# Reading an Antibody Interface, One Replacement at a Time

The target is the C-terminal domain of glutathione S-transferase AN1595 from Emericella nidulans. Glutathione S-transferases are enzymes that attach glutathione to other molecules, and their C-terminal domain is built of helices.

Target: SSLDFVQIIRWISFTNTDVVTRMASWVRPLIGYTPYSKEEVLKAQQQTTQAIGVFEDSLRDRKYLVGDRLTLADIMCVSLVSFGFAQIFDKEWREAFPYFSGWYMMVMHLPIMKAVVEEVPFVEEGLPNAPP

The binder is an antibody Fv, a heavy variable domain (VH) paired with a light one (VL). Residue numbers run sequentially along each chain.

Starting design: VH: QVQLQESGAEVMKPGASVKISCKATGYSLTDYWVEWMKQRPGGGLEYIGEILAKNGETYYNEKFKGKATFTADTSSNTAYMQLSSLTSEDSAVYYCAREKLVPNYWGQGTTLTVSS VL: DIELTQSPATLSVTPGDSVSLSCRASQSIDRSVHWYQQKSHEPPRLLIKYAKLLQSGIPSRFSGSGSGTDFTLSINSVETEDFGMYFCGQYDSLQTTFGGGTKLEIK

The site combines helices with two kinds of loop surface. The target's helices supply Lys38, Glu39, Gln46, Gln50, Asp57, Glu92, Glu95 and Ala96, among others. Its loops add Asp90, Phe97 and a proline-rich stretch from Pro128 to Pro132. Much of this surface is acidic, with Lys38 a notable basic exception.

In the starting model, VH Glu50 and Glu99 pair with target Lys38, while VH Arg98 and Lys100 pair with target Glu92. VH Leu52 lies against target Ala130 and Pro131. On the other side, VL Tyr50 covers target Gln46 and Thr49, and VL Lys52 pairs with target Asp57.

All structures and rankings here are computed predictions of interface quality; no experiment backs them, and whether any design really binds is unknown. Each trial is compared with the baseline, the best design so far.

## 1. VH Tyr32 to Gln

This trial replaces Tyr32 in CDR-H1 with Gln. It ranks better than the baseline and is carried forward. Tyr32 packs against target Pro128; Gln32 only grazes it. Elsewhere, VH Lys100 now packs on target Glu92 and VL Ser32 hydrogen-bonds to target Gln50, but VL Tyr91 loses its contacts with target Lys38 and Leu42. These mixed changes do not clearly explain the gain.

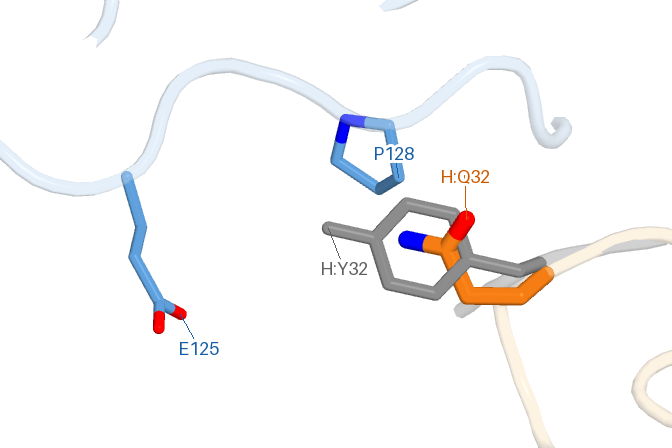
VH Tyr32 to Gln, with the old side chain in gray, the new one in orange and target Glu125 and Pro128 in blue. Only one of the repeated predictions is pictured each time, with dashes for its possible hydrogen bonds; some don't hold up in repeat predictions, and the text doesn't count them.

## 2. VL Asp30 to Glu, Asp92 to Val and Leu94 to Ile

Three VL replacements arrive together: Asp30 to Glu in CDR-L1, and Asp92 to Val and Leu94 to Ile in CDR-L3. The trio is superior by the score and becomes the baseline. Glu30 touches target Gln50 as lightly as Asp30 did, Val92 gives up a slight contact with target Gln46, and Ile94 still packs on target Lys38 and Glu39. Removing an acid near an acidic surface may help, but the trial cannot say which replacement matters.

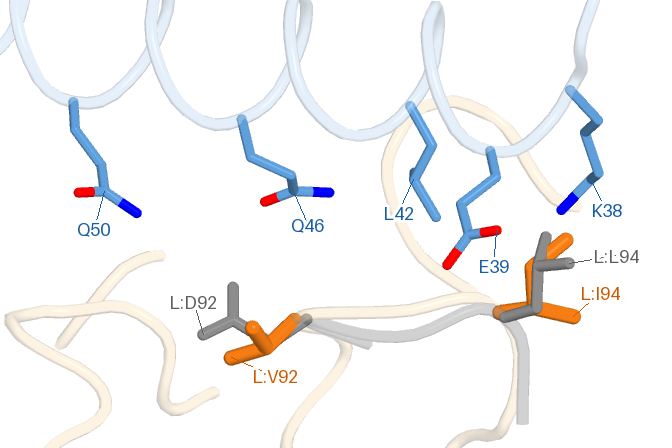
VL Leu94 to Ile and Asp92 to Val, near target Lys38, Glu39, Leu42, Gln46 and Gln50.

## 3. VH Asn104 to Gln and VL Tyr50 to Gly

Here Asn104 in CDR-H3 becomes Gln and Tyr50 in CDR-L2 becomes Gly. The pair ranks far worse, so the baseline stands. Gln104 hydrogen-bonds to target Glu92, where Asn104 had only a light contact. Gly50, however, has no side chain to replace the tyrosine ring that packs on target Gln46 and Thr49. That loss is a likely contributor, though VH Arg98 also loses its salt bridge with target Glu92, and the two replacements are not separated.

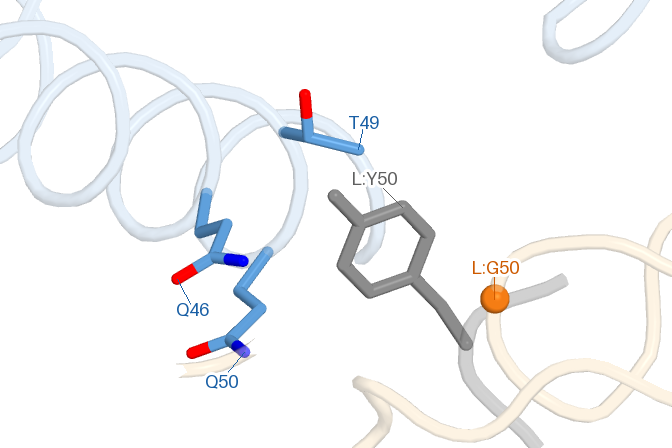
VL Tyr50 to Gly, beside target Gln46, Thr49 and Gln50.

## 4. VH Leu101 to Arg

Leu101, in CDR-H3, is replaced by Arg. By the score the result is inferior, and the baseline is kept. Leu101 packs on target Gln45. Arg101 instead forms a salt bridge with target Asp90 and hydrogen-bonds to the backbone of Ile88, and the whole binder settles in a shifted position. VH Asp31 loses its packing on target Pro128 and Ala130, and VH Arg98 its salt bridge with Glu92. The new charge pair probably does not repay those losses.

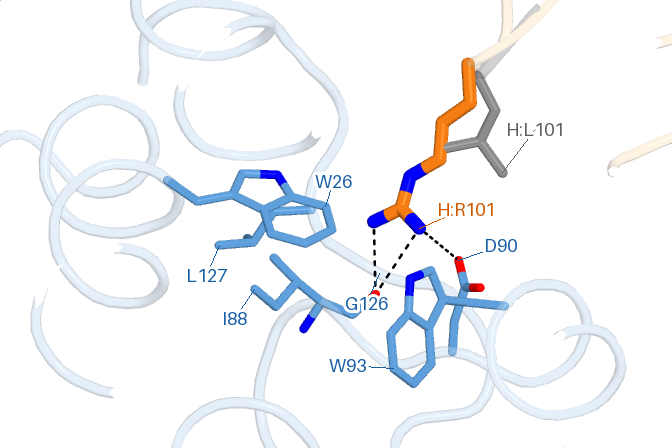
VH Leu101 to Arg, with the old binder laid onto the new pose and target Trp26, Ile88, Asp90, Trp93, Gly126 and Leu127 shown.

## 5. VH Tyr105 to Thr

The replacement is Tyr105 to Thr, also in CDR-H3. It ranks about level with the baseline and is not carried forward. Tyr105 makes only slight contact with target Glu92, and Thr105 makes none that lasts. With so little contact to begin with, a smaller side chain probably has little to lose.

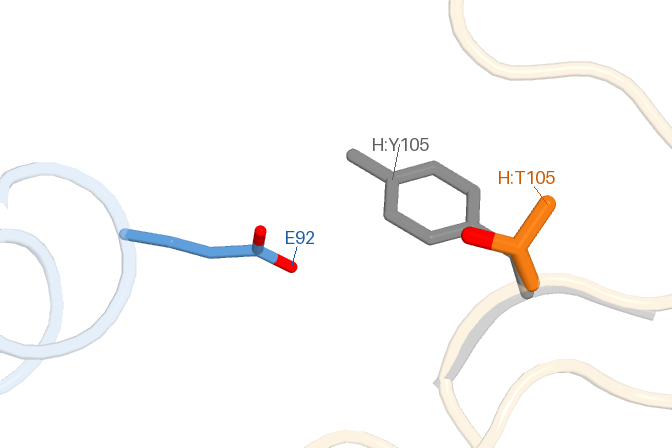
VH Tyr105 to Thr, near target Glu92.

## 6. VH Lys54 to Ile

Lys54 in CDR-H2 becomes Ile. The score barely distinguishes the two designs, and the baseline remains. Lys54 hydrogen-bonds to the backbone of target Pro131, a bond that the hydrocarbon side chain of Ile54 cannot make. VH Trp33 also loses its hydrogen bond to target Tyr36, while VL Ser56 gains packing on Glu95. The even result suggests that the lysine's bond contributes little to the predicted ranking.

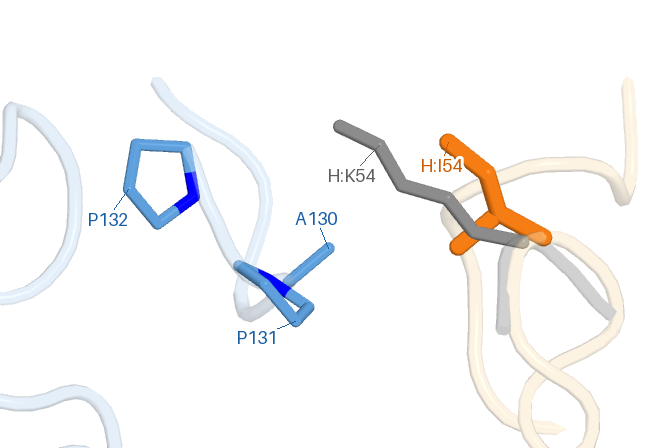
VH Lys54 to Ile, facing target Ala130, Pro131 and Pro132.

## 7. VH Glu50 to Ser and Leu52 to Tyr

Two CDR-H2 residues change: Glu50 to Ser and Leu52 to Tyr. Together they rank far worse, and the baseline is unchanged. Glu50 holds target Lys38 through a salt bridge; uncharged Ser50 hardly reaches it, although VH Glu35 picks up a salt bridge to the same lysine. Tyr52 keeps the packing of Leu52 on target Ala130 and Pro131. Losing the charge at position 50 is therefore the likelier cause, but the pair is never split.

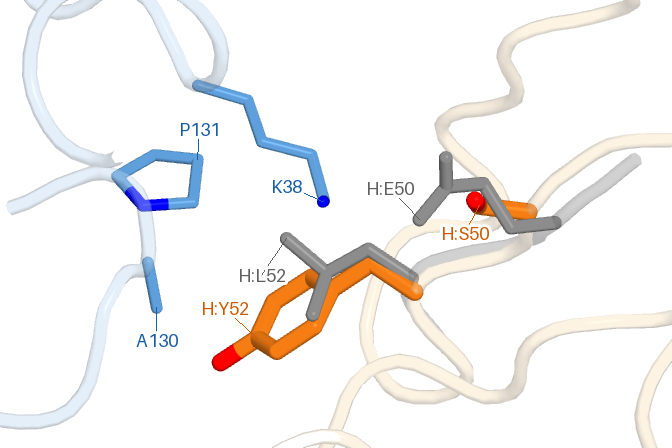
VH Leu52 to Tyr and Glu50 to Ser, around target Lys38, Ala130 and Pro131.

## 8. VL Ser56 to Asn

In CDR-L2, Ser56 gives way to Asn. The ranking is essentially unchanged, so the baseline carries on. Both side chains are polar, and both make only passing contact with target Glu95, which fits the flat result.

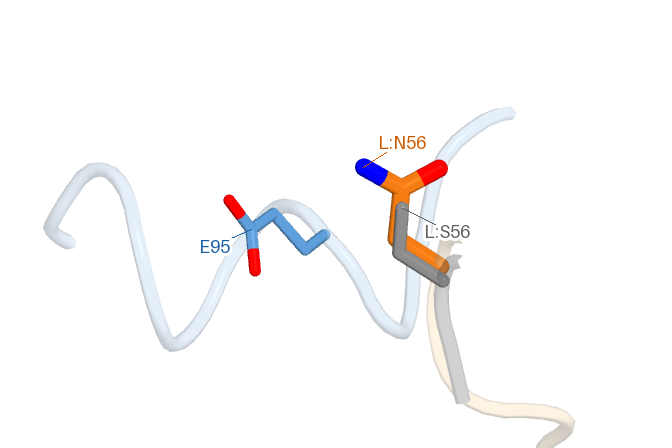
VL Ser56 to Asn, next to target Glu95.

## 9. VL Arg31 to His

Arg31 in CDR-L1 is exchanged for His. No real difference appears in the score, and the baseline stays. Arg31 forms a salt bridge with target Asp57; His31 packs on target Gln50 instead, and VL Ser56 gains packing on Glu95. The new packing may offset the lost charge pair.

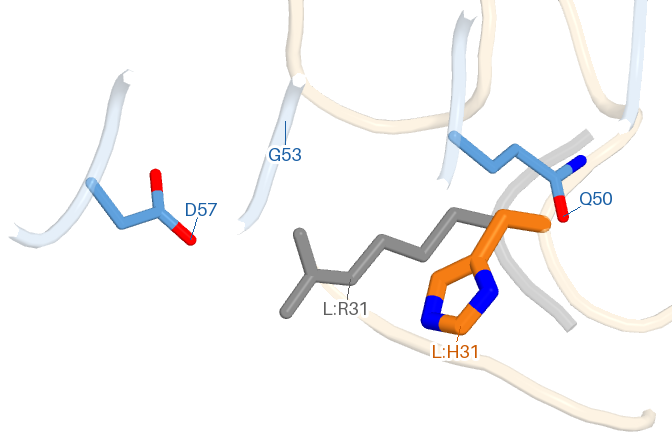
VL Arg31 to His, among target Gln50, Gly53 and Asp57.

## 10. VH Arg98 to Lys and VL Glu30 to Arg

This trial joins Arg98 to Lys in CDR-H3 with Glu30 to Arg in CDR-L1. It is far inferior by the score and is set aside. Arg30 looks productive: it packs on target Gln50 and Gly53 and forms a salt bridge with Asp57. Lys98, despite keeping the positive charge, loses the salt bridge of Arg98 with target Glu92 and has no steady contact. That loss may outweigh the gains, though the trial does not isolate it.

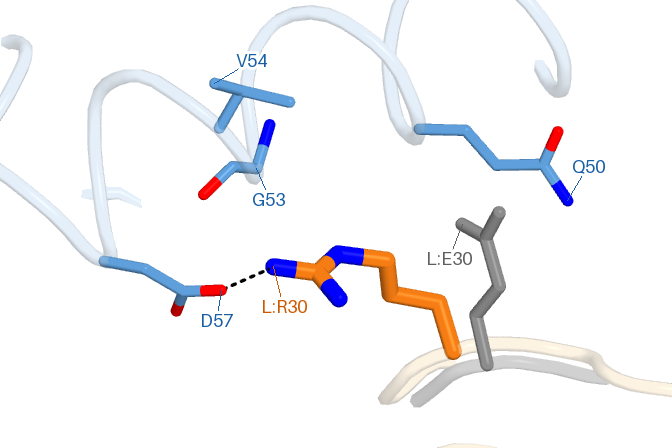
VL Glu30 to Arg, with the old binder laid onto the new pose and target Gln50, Gly53, Val54 and Asp57 shown.

## 11. VL Leu53 to Thr

Leu53, in CDR-L2, becomes Thr. The design ranks better and becomes the baseline. Leu53 packs on target Phe97. Thr53 packs on Ala96 and Pro98 and hydrogen-bonds to the backbone of Ala96, while VL Tyr50 now covers Phe97. A small side chain that can both pack and hydrogen-bond seems to suit this spot, even though VH Trp33 and Glu50 lose some contacts.

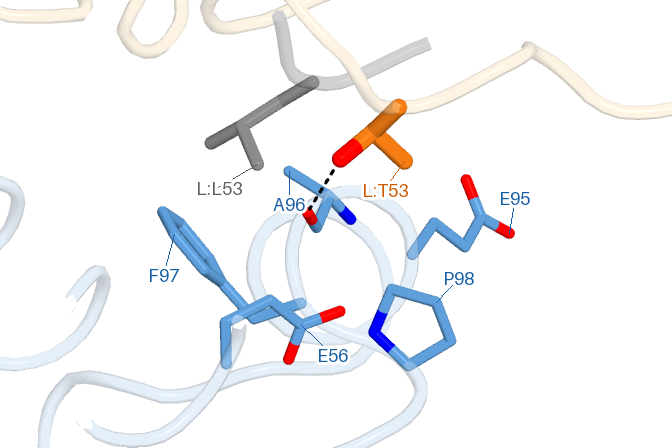
VL Leu53 to Thr, against target Glu56, Glu95, Ala96, Phe97 and Pro98.

## 12. VH Asn55 to Leu and Arg98 to Asp, with VL Glu30 to Asn

Three replacements are combined: Asn55 to Leu in CDR-H2, Arg98 to Asp in CDR-H3 and Glu30 to Asn in CDR-L1. The set ranks worse, leaving the baseline in place. Leu55 gains packing on target Pro131, and Asn30 keeps packing on Gln50 but drops the hydrogen bonds of Glu30 to Gln46 and Gln50. Asp98 loses the salt bridge with target Glu92. Since two acids repel, position 98 is a plausible source of trouble, but not a proven one.

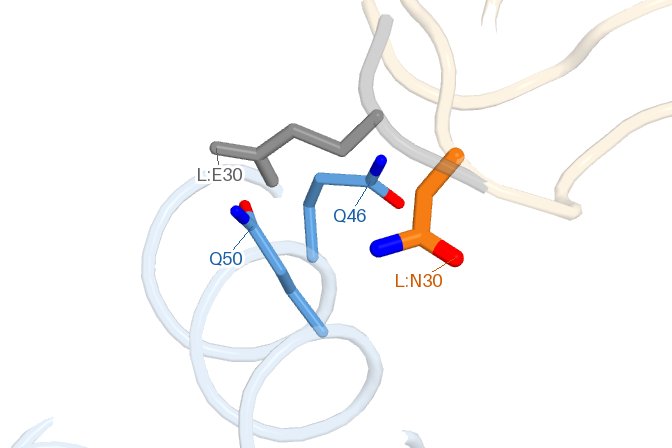
VL Glu30 to Asn, by target Gln46 and Gln50.

## 13. VL Arg31 to Tyr

Arg31 is replaced again, this time by Tyr. The outcome is inferior by the score, and the baseline holds. Arg31 now packs on target Thr49 and Gly53, hydrogen-bonds to the backbone of Gly53 and forms a salt bridge with Asp57. Tyr31 keeps only a hydrogen bond to Asp57. Losing this broader set of contacts probably costs more than losing the charge alone, since His was tolerated in the earlier baseline.

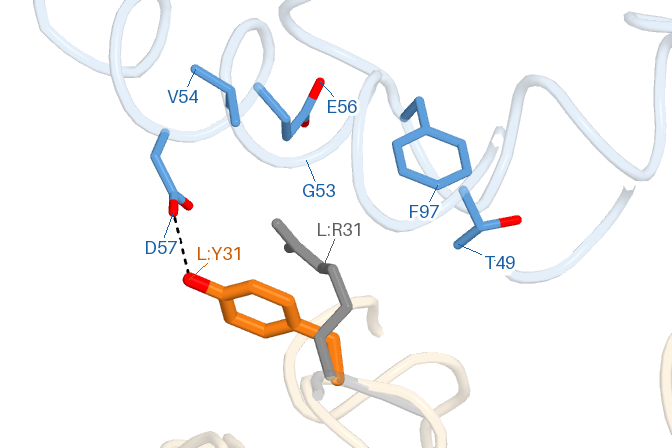
VL Arg31 to Tyr, with target Thr49, Gly53, Val54, Glu56, Asp57 and Phe97.

## 14. VH Asn55 to Glu

Asn55 in CDR-H2 becomes Glu. It ranks on a par with the baseline, which is retained. Both side chains only brush target Pro131, a residue that offers no charge for Glu55 to pair with. VH Leu52 loses its packing on Pro131, apparently at little predicted cost.

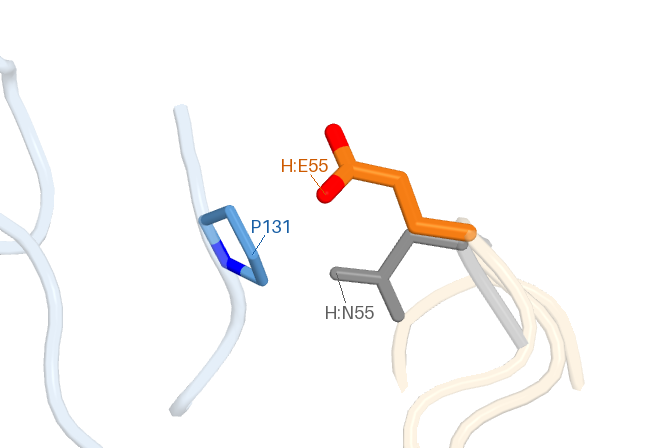
VH Asn55 to Glu, close to target Pro131.

## 15. VL Glu30 to Ser and Lys49 to Ile

Two VL replacements come together: Glu30 to Ser in CDR-L1 and Lys49 to Ile in the framework. The pair is superior by the score and is carried forward. Ser30 still packs on target Gln50 but gives up the hydrogen bonds of Glu30 to Gln46 and Gln50. Ile49 packs on target Ala96, as Lys49 did. A hydrophobic side chain may suit that alanine better, but the two effects are not separated.

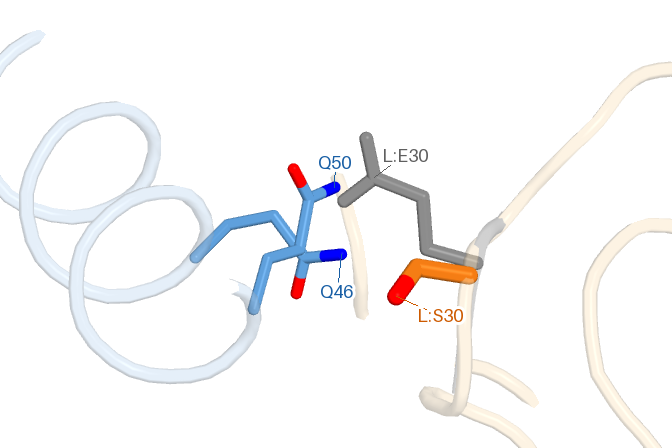
VL Glu30 to Ser, beside target Gln46 and Gln50.

## The final design

The design from trial 15 is the overall best, and it ranks far better than the start.

Final design: VH: QVQLQESGAEVMKPGASVKISCKATGYSLTDQWVEWMKQRPGGGLEYIGEILAKNGETYYNEKFKGKATFTADTSSNTAYMQLSSLTSEDSAVYYCAREKLVPNYWGQGTTLTVSS VL: DIELTQSPATLSVTPGDSVSLSCRASQSISRSVHWYQQKSHEPPRLLIIYAKTLQSGIPSRFSGSGSGTDFTLSINSVETEDFGMYFCGQYVSIQTTFGGGTKLEIK

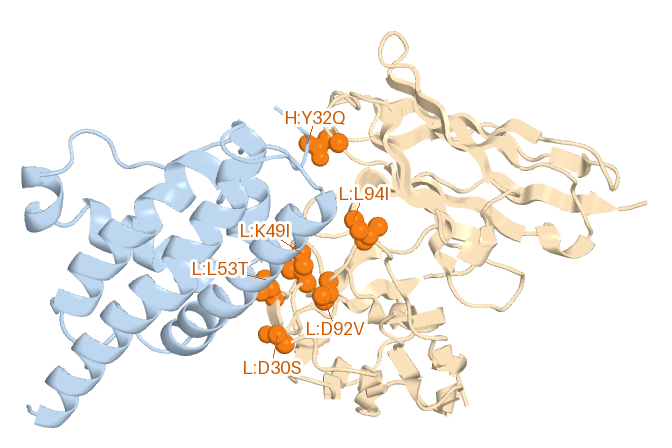
The whole final complex, with the target in pale blue, the binder in pale orange and the side chains that differ from the start as orange spheres.

## What this target wants from a binder

The predictions favor matching charges. On VH, keep an acid at position 50 for target Lys38 and Arg at 98 for target Glu92; both replacements at 98 rank lower, though always alongside other changes. Keep Leu101, since Arg there shifts the binder.

On VL, the predictions favor an aromatic residue at 50, over target Thr49, Ala96 and Phe97, with the caution that its loss was tested only in a pair. Thr at 53 has the clearest support, because it was tested alone. Arg31 is worth keeping near target Gly53 and Asp57: His is tolerated in one baseline, while Tyr ranks worse in a later one. Ser30 and Ile49 do well together, with credit unassigned.

VH positions 54, 55 and 105 and VL position 56 look more permissive, judging by the single replacements tried there. What to avoid is giving up an established charge pair or a well-packed ring for a new contact that merely looks attractive by itself.